The target was elongation factor P from Sphingomonadaceae, possibly a single domain of it.

Target sequence: MLLALSLAAAAPPAFAVPGGEIGTLPTGRYQCERQDDATGLVSIRIPEGDFRVRASSSYAAEGKRGSYLLTGDHMVMTSGPFEGRAFRRASYGSLREIGSSGEPGKVRCVLGMRVMP

Starting nanobody (VHH), numbered sequentially along the chain: QVQLQESGGGLVQAGGSLRLSCAASGRISSTFAMGWFRQAPGKEREFVATVFRSGGLTVYADFVKGRFTLSRDNAKNMVYLQMNSLKPEDTAVYYCGAIDVDTGSFANLEDYYWGQGTQVTVSS

Predicted structure:
Amino acid sequence: MLLALSLAAAAPPAFAVPGGEIGTLPTGRYQCERQDDATGLVSIRIPEGDFRVRASSSYAAEGKRGSYLLTGDHMVMTSGPFEGRAFRRASYGSLREIGSSGEPGKVRCVLGMRVMP
Amino acid sequence: QVQLQESGGGLVQAGGSLRLSCAASGRISSTFAMGWFRQAPGKEREFVATVFRSGGLTVYADFVKGRFTLSRDNAKNMVYLQMNSLKPEDTAVYYCGAIDVDTGSFANLEDYYWGQGTQVTVSS
């Protein structure tokens, strides 16, 4: 008996986000790091994960732009080079990356410079 | 300029279905997102679902929980919201909105182009 592996047609990506009021993140450069389990006290910079939040619900990374949607403390990159990355805001200017079910990951991205308009 | 017109609202019993349509005209670039908001009496307008004209993620508010499906027809400049398993708390005026995310903020309702709204009423 032959098992045929069918390729499902790709559906557009979809995300569920918390309901509620849509907000904006503080503008500026967010610098990302991962905690190294070897000591528990050492963070490892991940510069390739860095992004800059712009004033219009957008971010810049890798020389390109994308959009983000913040509802409550849940943020998802909705387009651009980091499309699909999701975060929970821990505090002003501090984001913890989360998985698709909301599980917290090891990456934190922190606003490193206040940007005044 | 962008103009939006909703249709498909009405009165339906709980558990029923409705399909909302939004026809867009005017200049809509690839950086536009289009979608649906709703506003119940005495409440602020709340996000329901959004989709980008090109690429991007389709995003739903959590209260949708698989009951609503957003789709688009770029050739006709149409966006649709299929609403199934409707509940009385879904009663609201539903607004189609469009925004250029390159220049506007999702958080600023004045940055959107809005339709006139279509009433959805779900009776128990």
């Amino acid at each position: 008996m032959l098992l045929a592996l069918s390729l499902a047609a790709a559906a557009p990506p979809a995300f569920a986000v918390p309901g509620g009021e849509i907000g904006t993140l503080p503008t500026g450069r967010y610098q990302c790091e991962r905690q190294d389990d070897a000591t528990g006290l050492v963070s490892i910079r991940i510069p390739e994960g860095d992004f800059r939040v712009r004033a219009s619900s957008s971010y810049a990374a890798e020389g390109k732009r994308g959009s983000y949607l913040l509802t409550g403390d849940h943020m998802v990159m909705t387009s651009g080079p980091f499309e699909g990355r999701a975060f929970r805001r821990a505090s002003y200017g501090s984001l913890r990356e989360i998985g698709s079910s909301g599980e917290p990951g090891k990456v934190r991205c922190v606003l490193g410079m206040r940007v005044m308009p | 300029q962008v103009q939006l017109q909703e249709s498909g609202g009405g009165l339906v019993q709980a558990g029923g279905s409705l399909r909302l349509s939004c026809a867009a005209s005017g200049r809509i670039s690839s950086t536009f997102a289009m979608g649906w908001f709703r506003q119940a009496p005495g409440k602020e307008r709340e996000f329901v679902a959004t989709v980008f004209r090109s690429g991007g993620l389709t995003v739903y508010a959590d209260f949708v929980k698989g009951r609503f499906t957003l789709s688009r027809d770029n050739a006709k400049n149409m966006v649709y919201l299929q609403m199934n398993s409707l509940k009385p708390e879904d009663t609201a005026v539903y607004y189609c909105g469009a925004i250029d995310v390159d220049t506007g903020s999702f958080a600023n309702l004045e940055d959107y182009y809005w339709g006139q709204g279509t009433q959805v009423t779900v009776s128990s």

All structures and outcomes described here were computed, and none was measured experimentally.

## Mutant 1: positions 56 and 57

G56→L + L57→Y, both in CDR2, was predicted to bind more weakly than the starting design. Binder L57 had rested against target P13, F15, T78 and E83; tyrosine kept the first two but exchanged the others for G84. The new L56 only grazed target P12 and P13, so the added bulk apparently bought little useful packing.

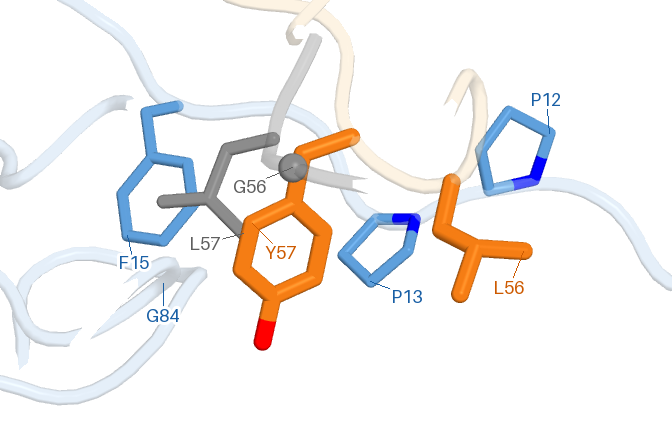
G56→L + L57→Y near target P12, P13, F15 and G84, with old side chains in gray, new ones in orange and target residues in blue. Here and below, any dashes link polar atoms that lie close in one sampled model; the description keeps to bonds found in a majority of the models.

## Mutant 2: position 107

A107→Y, in CDR3, was predicted to bind far more weakly than the starting design. Alanine had fitted against target I22 and G23, whereas tyrosine met I22 and T24. Binder F106 lost its backbone hydrogen bond to target S57, and binder F37 and L57 lost target I22 and P13, respectively. The ring was probably too large for this space and displaced its neighbors.

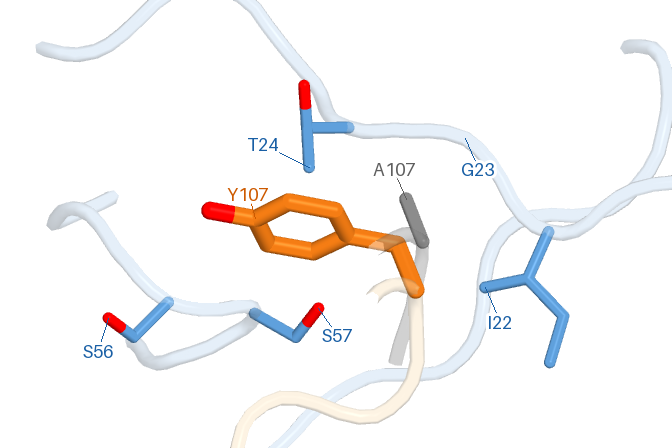
A107→Y beside target I22, G23, T24, S56 and S57.

## Mutant 3: positions 56 and 102

Predicted binding was weaker with G56→V + D102→A, leaving the starting design as the running best. Valine brushed target P12, P13 and E83, where glycine had brushed only E83. In CDR3, alanine gave up the aspartate's faint contact with target R65. Losing glycine's flexibility or a negative charge near arginine could each have mattered.

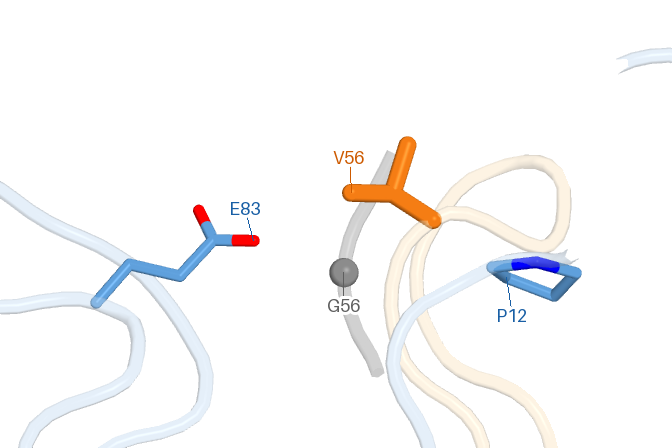
G56→V, with target P12 and E83.

## Mutant 4: positions 29 and 52

S29→T + F52→I was predicted to bind more tightly and became the running best. CDR1 position 29 had no lasting target contact before or after, while CDR2 position 52 lay against target T78 as either residue.

The binder, however, settled into a different pose. Its framework residue E46 gained target G20, F47 moved from target V17 to T71, and L57 left target P13 and F15 and gained V76. The smaller isoleucine may have allowed this seating against the target's strands, although neither substitution was tried alone.

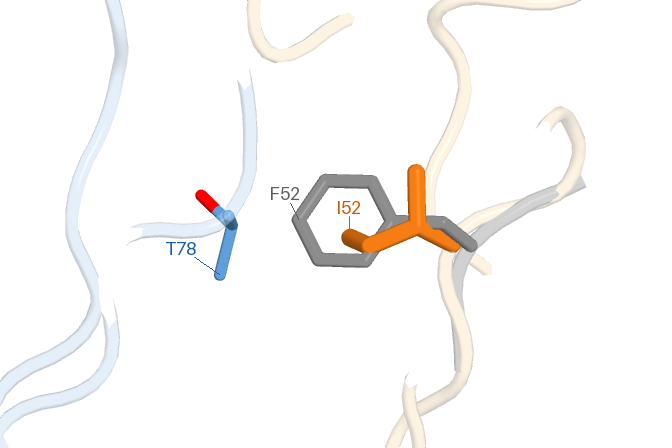
F52→I against target T78.

## Mutant 5: positions 52 and 102

I52→F + D102→S was predicted to bind more weakly than the running best. The restored phenylalanine touched target S79 as well as T78, but the pose shifted and the recently gained contacts with target G20, T71 and V76 disappeared. Binder E44 also approached target E21, a like charge. Serine lacked the backbone hydrogen bond that had linked D102 to target R65. The reversal was consistent with isoleucine supporting the newer pose, though the serine could share the blame.

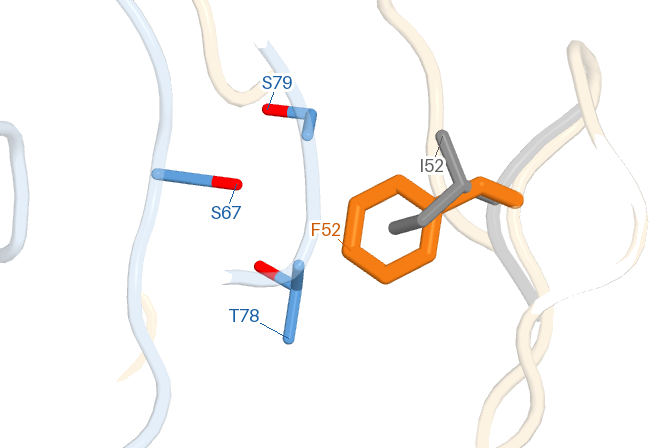
I52→F near target S67, T78 and S79.

## Mutant 6: positions 57 and 105

The combination L57→F + S105→K weakened predicted binding. Phenylalanine retained target V76 and G84 but traded T78 for E83. In CDR3, lysine lay against target S56 and S57 without the hydrogen bond that serine had made to S57. The pose moved, and binder A107 gained a backbone hydrogen bond to that same residue, which apparently did not compensate.

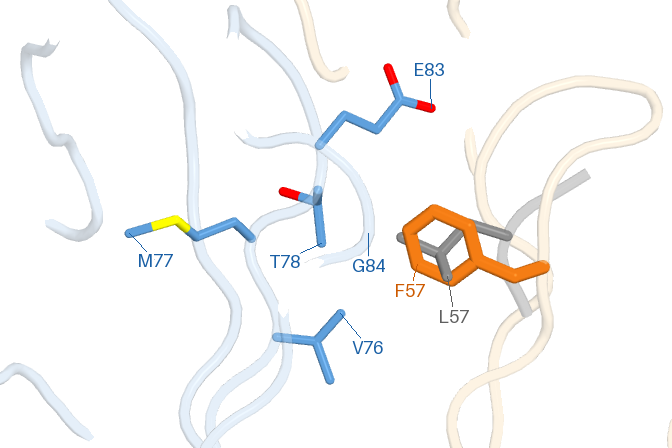
L57→F among target V76, M77, T78, E83 and G84.

## Mutant 7: positions 57 and 102

L57→P + D102→I was predicted to bind much more weakly. Proline, which is short and constrains the backbone, kept none of leucine's packing on target V76, T78 and G84. Isoleucine lost the backbone hydrogen bond to target R65 and only skimmed S79. Binder V101, S105 and A107 formed new hydrogen bonds with target S67, S56 and S57, respectively, but these seemingly could not offset the losses.

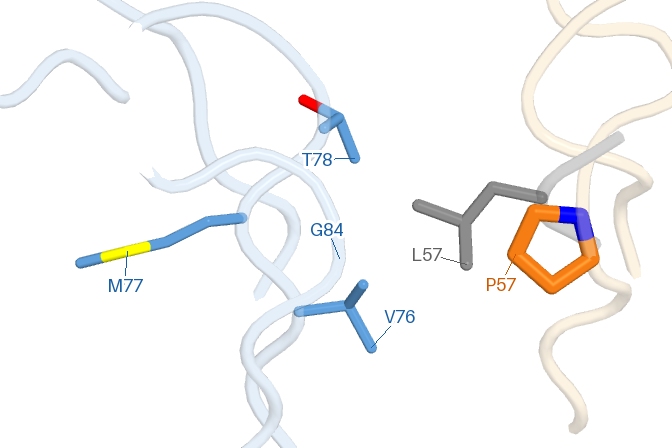
L57→P, with target V76, M77, T78 and G84.

## Mutant 8: positions 52 and 112

A large fall in predicted binding accompanied I52→T + Y112→H. Threonine, branched like isoleucine but smaller and polar, made only glancing contact with target T78 and E83. In CDR3, histidine lost the tyrosine's light touch on target I22. The binder shifted, separating its F47 from target T71 and breaking the salt bridge between its D62 and target R88. Position 52 may have needed more nonpolar surface, but the two effects could not be separated.

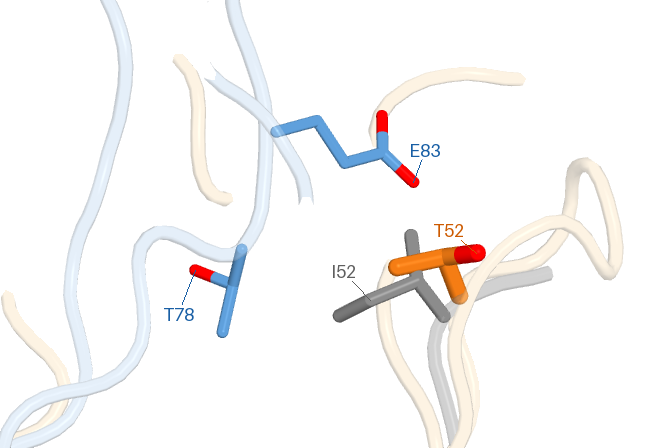
I52→T near target T78 and E83.

## Mutant 9: positions 101 and 106

V101→L + F106→L, both in CDR3, was predicted to bind more weakly. Binder V101 had packed against target S67 and shared a backbone hydrogen bond with R65; leucine merely brushed S67 and S79. Binder F106 had spanned target Y68, L69 and T78, of which leucine reached only L69. Contacts with target T71, V76 and G84 also vanished, suggesting that the disturbance spread beyond the loop.

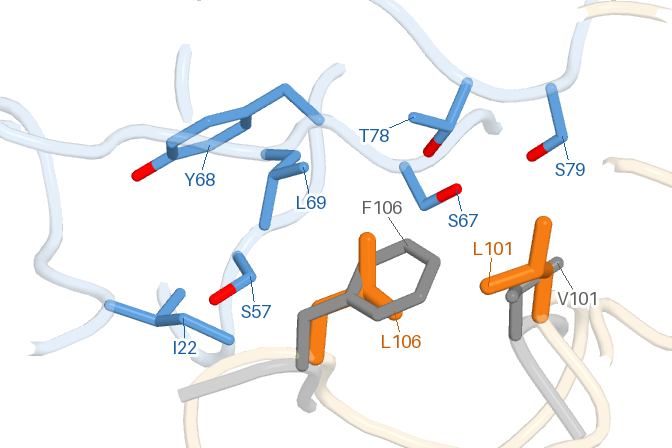
V101→L + F106→L, with target S67, Y68, L69, T78 and S79.

## Mutant 10: position 110

E110→A left predicted binding essentially unchanged. Neither side chain at this CDR3 position had a steady contact with the target, so the charge appeared dispensable. The running best kept its glutamate.

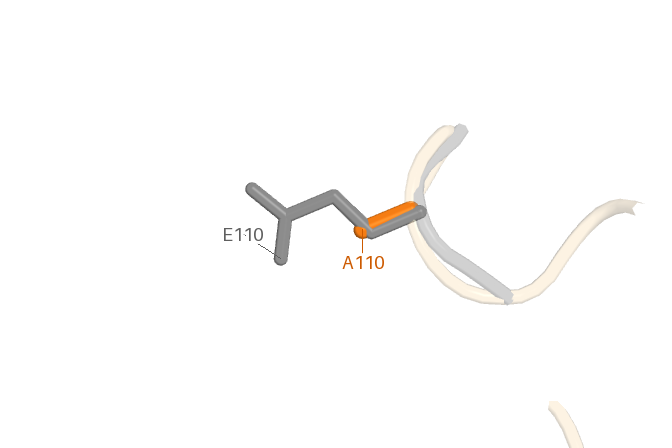
E110→A, with no target residue close enough to be drawn.

## Mutant 11: position 106

On its own, F106→I was predicted to bind far more weakly. Like leucine, isoleucine held on to target L69 but lost Y68 and T78. Hydrophobicity alone therefore seemed insufficient here: the broad, flat phenyl ring probably covered a surface that neither branched side chain could span.

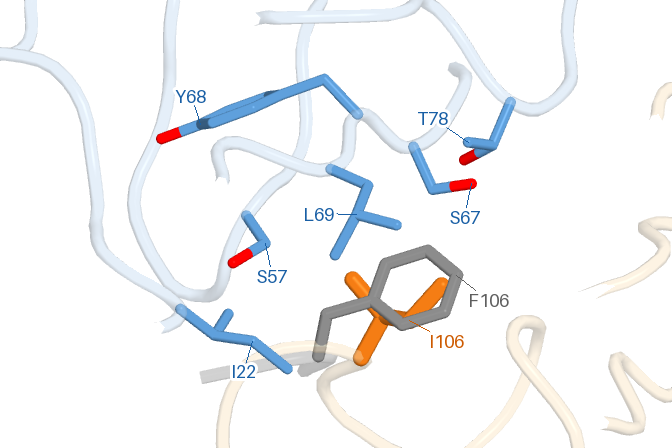
F106→I facing target Y68, L69 and T78.

## Mutant 12: position 59

V59→I, in CDR2, was predicted to bind about as tightly as the running best and was not retained. Both side chains sat on target L69 and V76, although binder L57 lost target T78 in the mutant. This nonpolar patch seemed to accommodate the extra carbon without rewarding it.

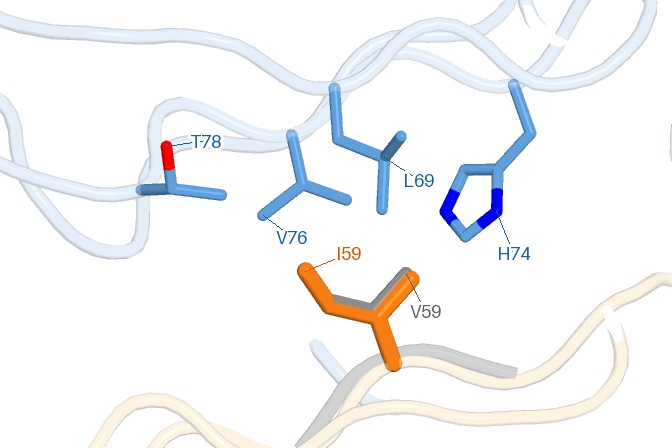
V59→I near target L69, H74, V76 and T78.

## Mutant 13: positions 54 and 110

S54→R + E110→A was predicted to bind more tightly, and both substitutions entered the running best. Serine in CDR2 had made no stable contact, whereas the long, positively charged arginine formed a salt bridge with target E83. Position 110 still did not engage the target. Since E110→A alone had been neutral, the arginine was the likely source of the gain.

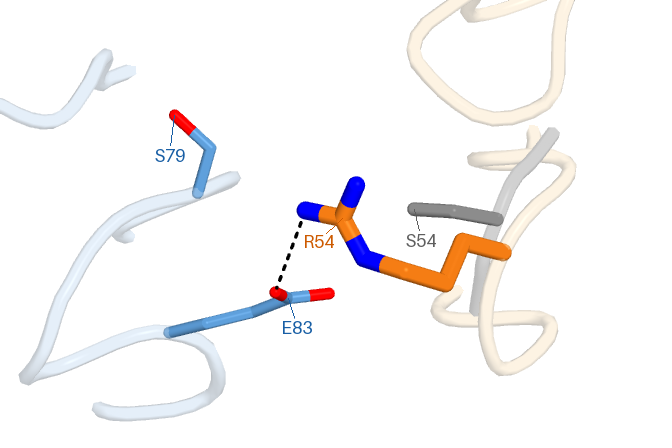
S54→R, with target S79 and E83.

## Mutant 14: positions 106 and 112

With F106→Y + Y112→T, predicted binding was much weaker. Y106 kept target L69 and gained a backbone hydrogen bond to S57, but lost Y68 and T78. T112 no longer reached target I22, and in the shifted pose binder L57 left target V76. Tyrosine's hydroxyl may have prevented the ring from seating as phenylalanine had, although the threonine could also have contributed.

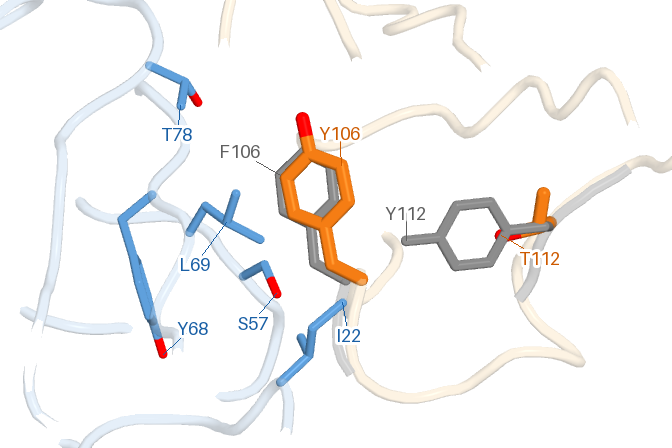
F106→Y + Y112→T, with target I22, S57, Y68, L69 and T78.

## Mutant 15: position 55

G55→S was predicted to bind more tightly and became the running best. Glycine had made no persistent contact, while serine formed a hydrogen bond with target E83. A small hydrogen-bond donor probably suited this acidic loop residue, adding a polar contact with little bulk.

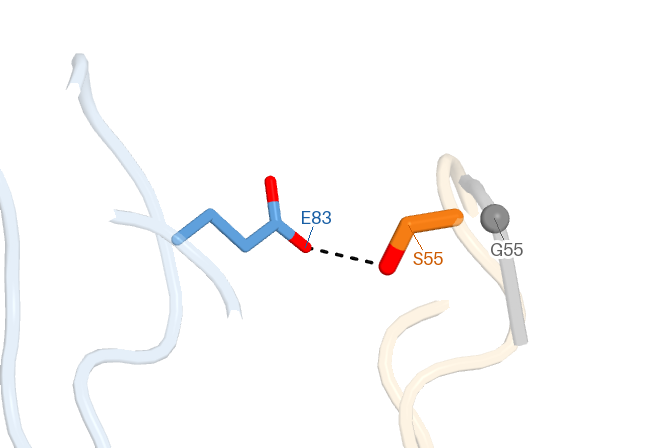
G55→S beside target E83.

## The resulting design

The best design overall carried S29→T + F52→I + S54→R + G55→S + E110→A. It was predicted to bind far more tightly than the starting nanobody, with a confidently modelled interface.

Final sequence: QVQLQESGGGLVQAGGSLRLSCAASGRITSTFAMGWFRQAPGKEREFVATVIRRSGLTVYADFVKGRFTLSRDNAKNMVYLQMNSLKPEDTAVYYCGAIDVDTGSFANLADYYWGQGTQVTVSS

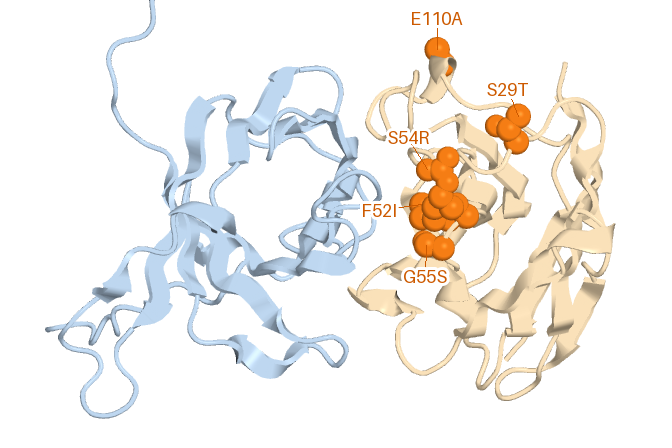
The final complex, with the target in pale blue, the binder in pale orange and side chains that differ from the start as orange spheres.

## What the target wanted

The predictions favored nonpolar side chains of well-matched size over target Y68, L69, T71, V76 and T78. On the binder, these were phenylalanine at 106, isoleucine at 52, leucine at 57 and either valine or isoleucine at 59. The framework extended this surface: F47 met target I22, L69 and T71, while F37, E46 and F63 lay along the target loop containing G19, G20 and I22.

Polar contacts bordered this core. Binder S105 and the A107 backbone bonded to target S57, D102 shared a backbone hydrogen bond with target R65, and D62 paired with target R88. The models also favored a positive charge or small donor at binder positions 54 and 55, near target E83, although only the S55 hydrogen bond, and not the R54 salt bridge, was evident in the final interface.

The clearest things to avoid were a bulky ring at binder position 107 and loss of the phenyl ring at 106. Replacing G56, L57, V101, D102, S105 or Y112 also accompanied weaker predicted binding, but always alongside another substitution, so those preferences were less certain.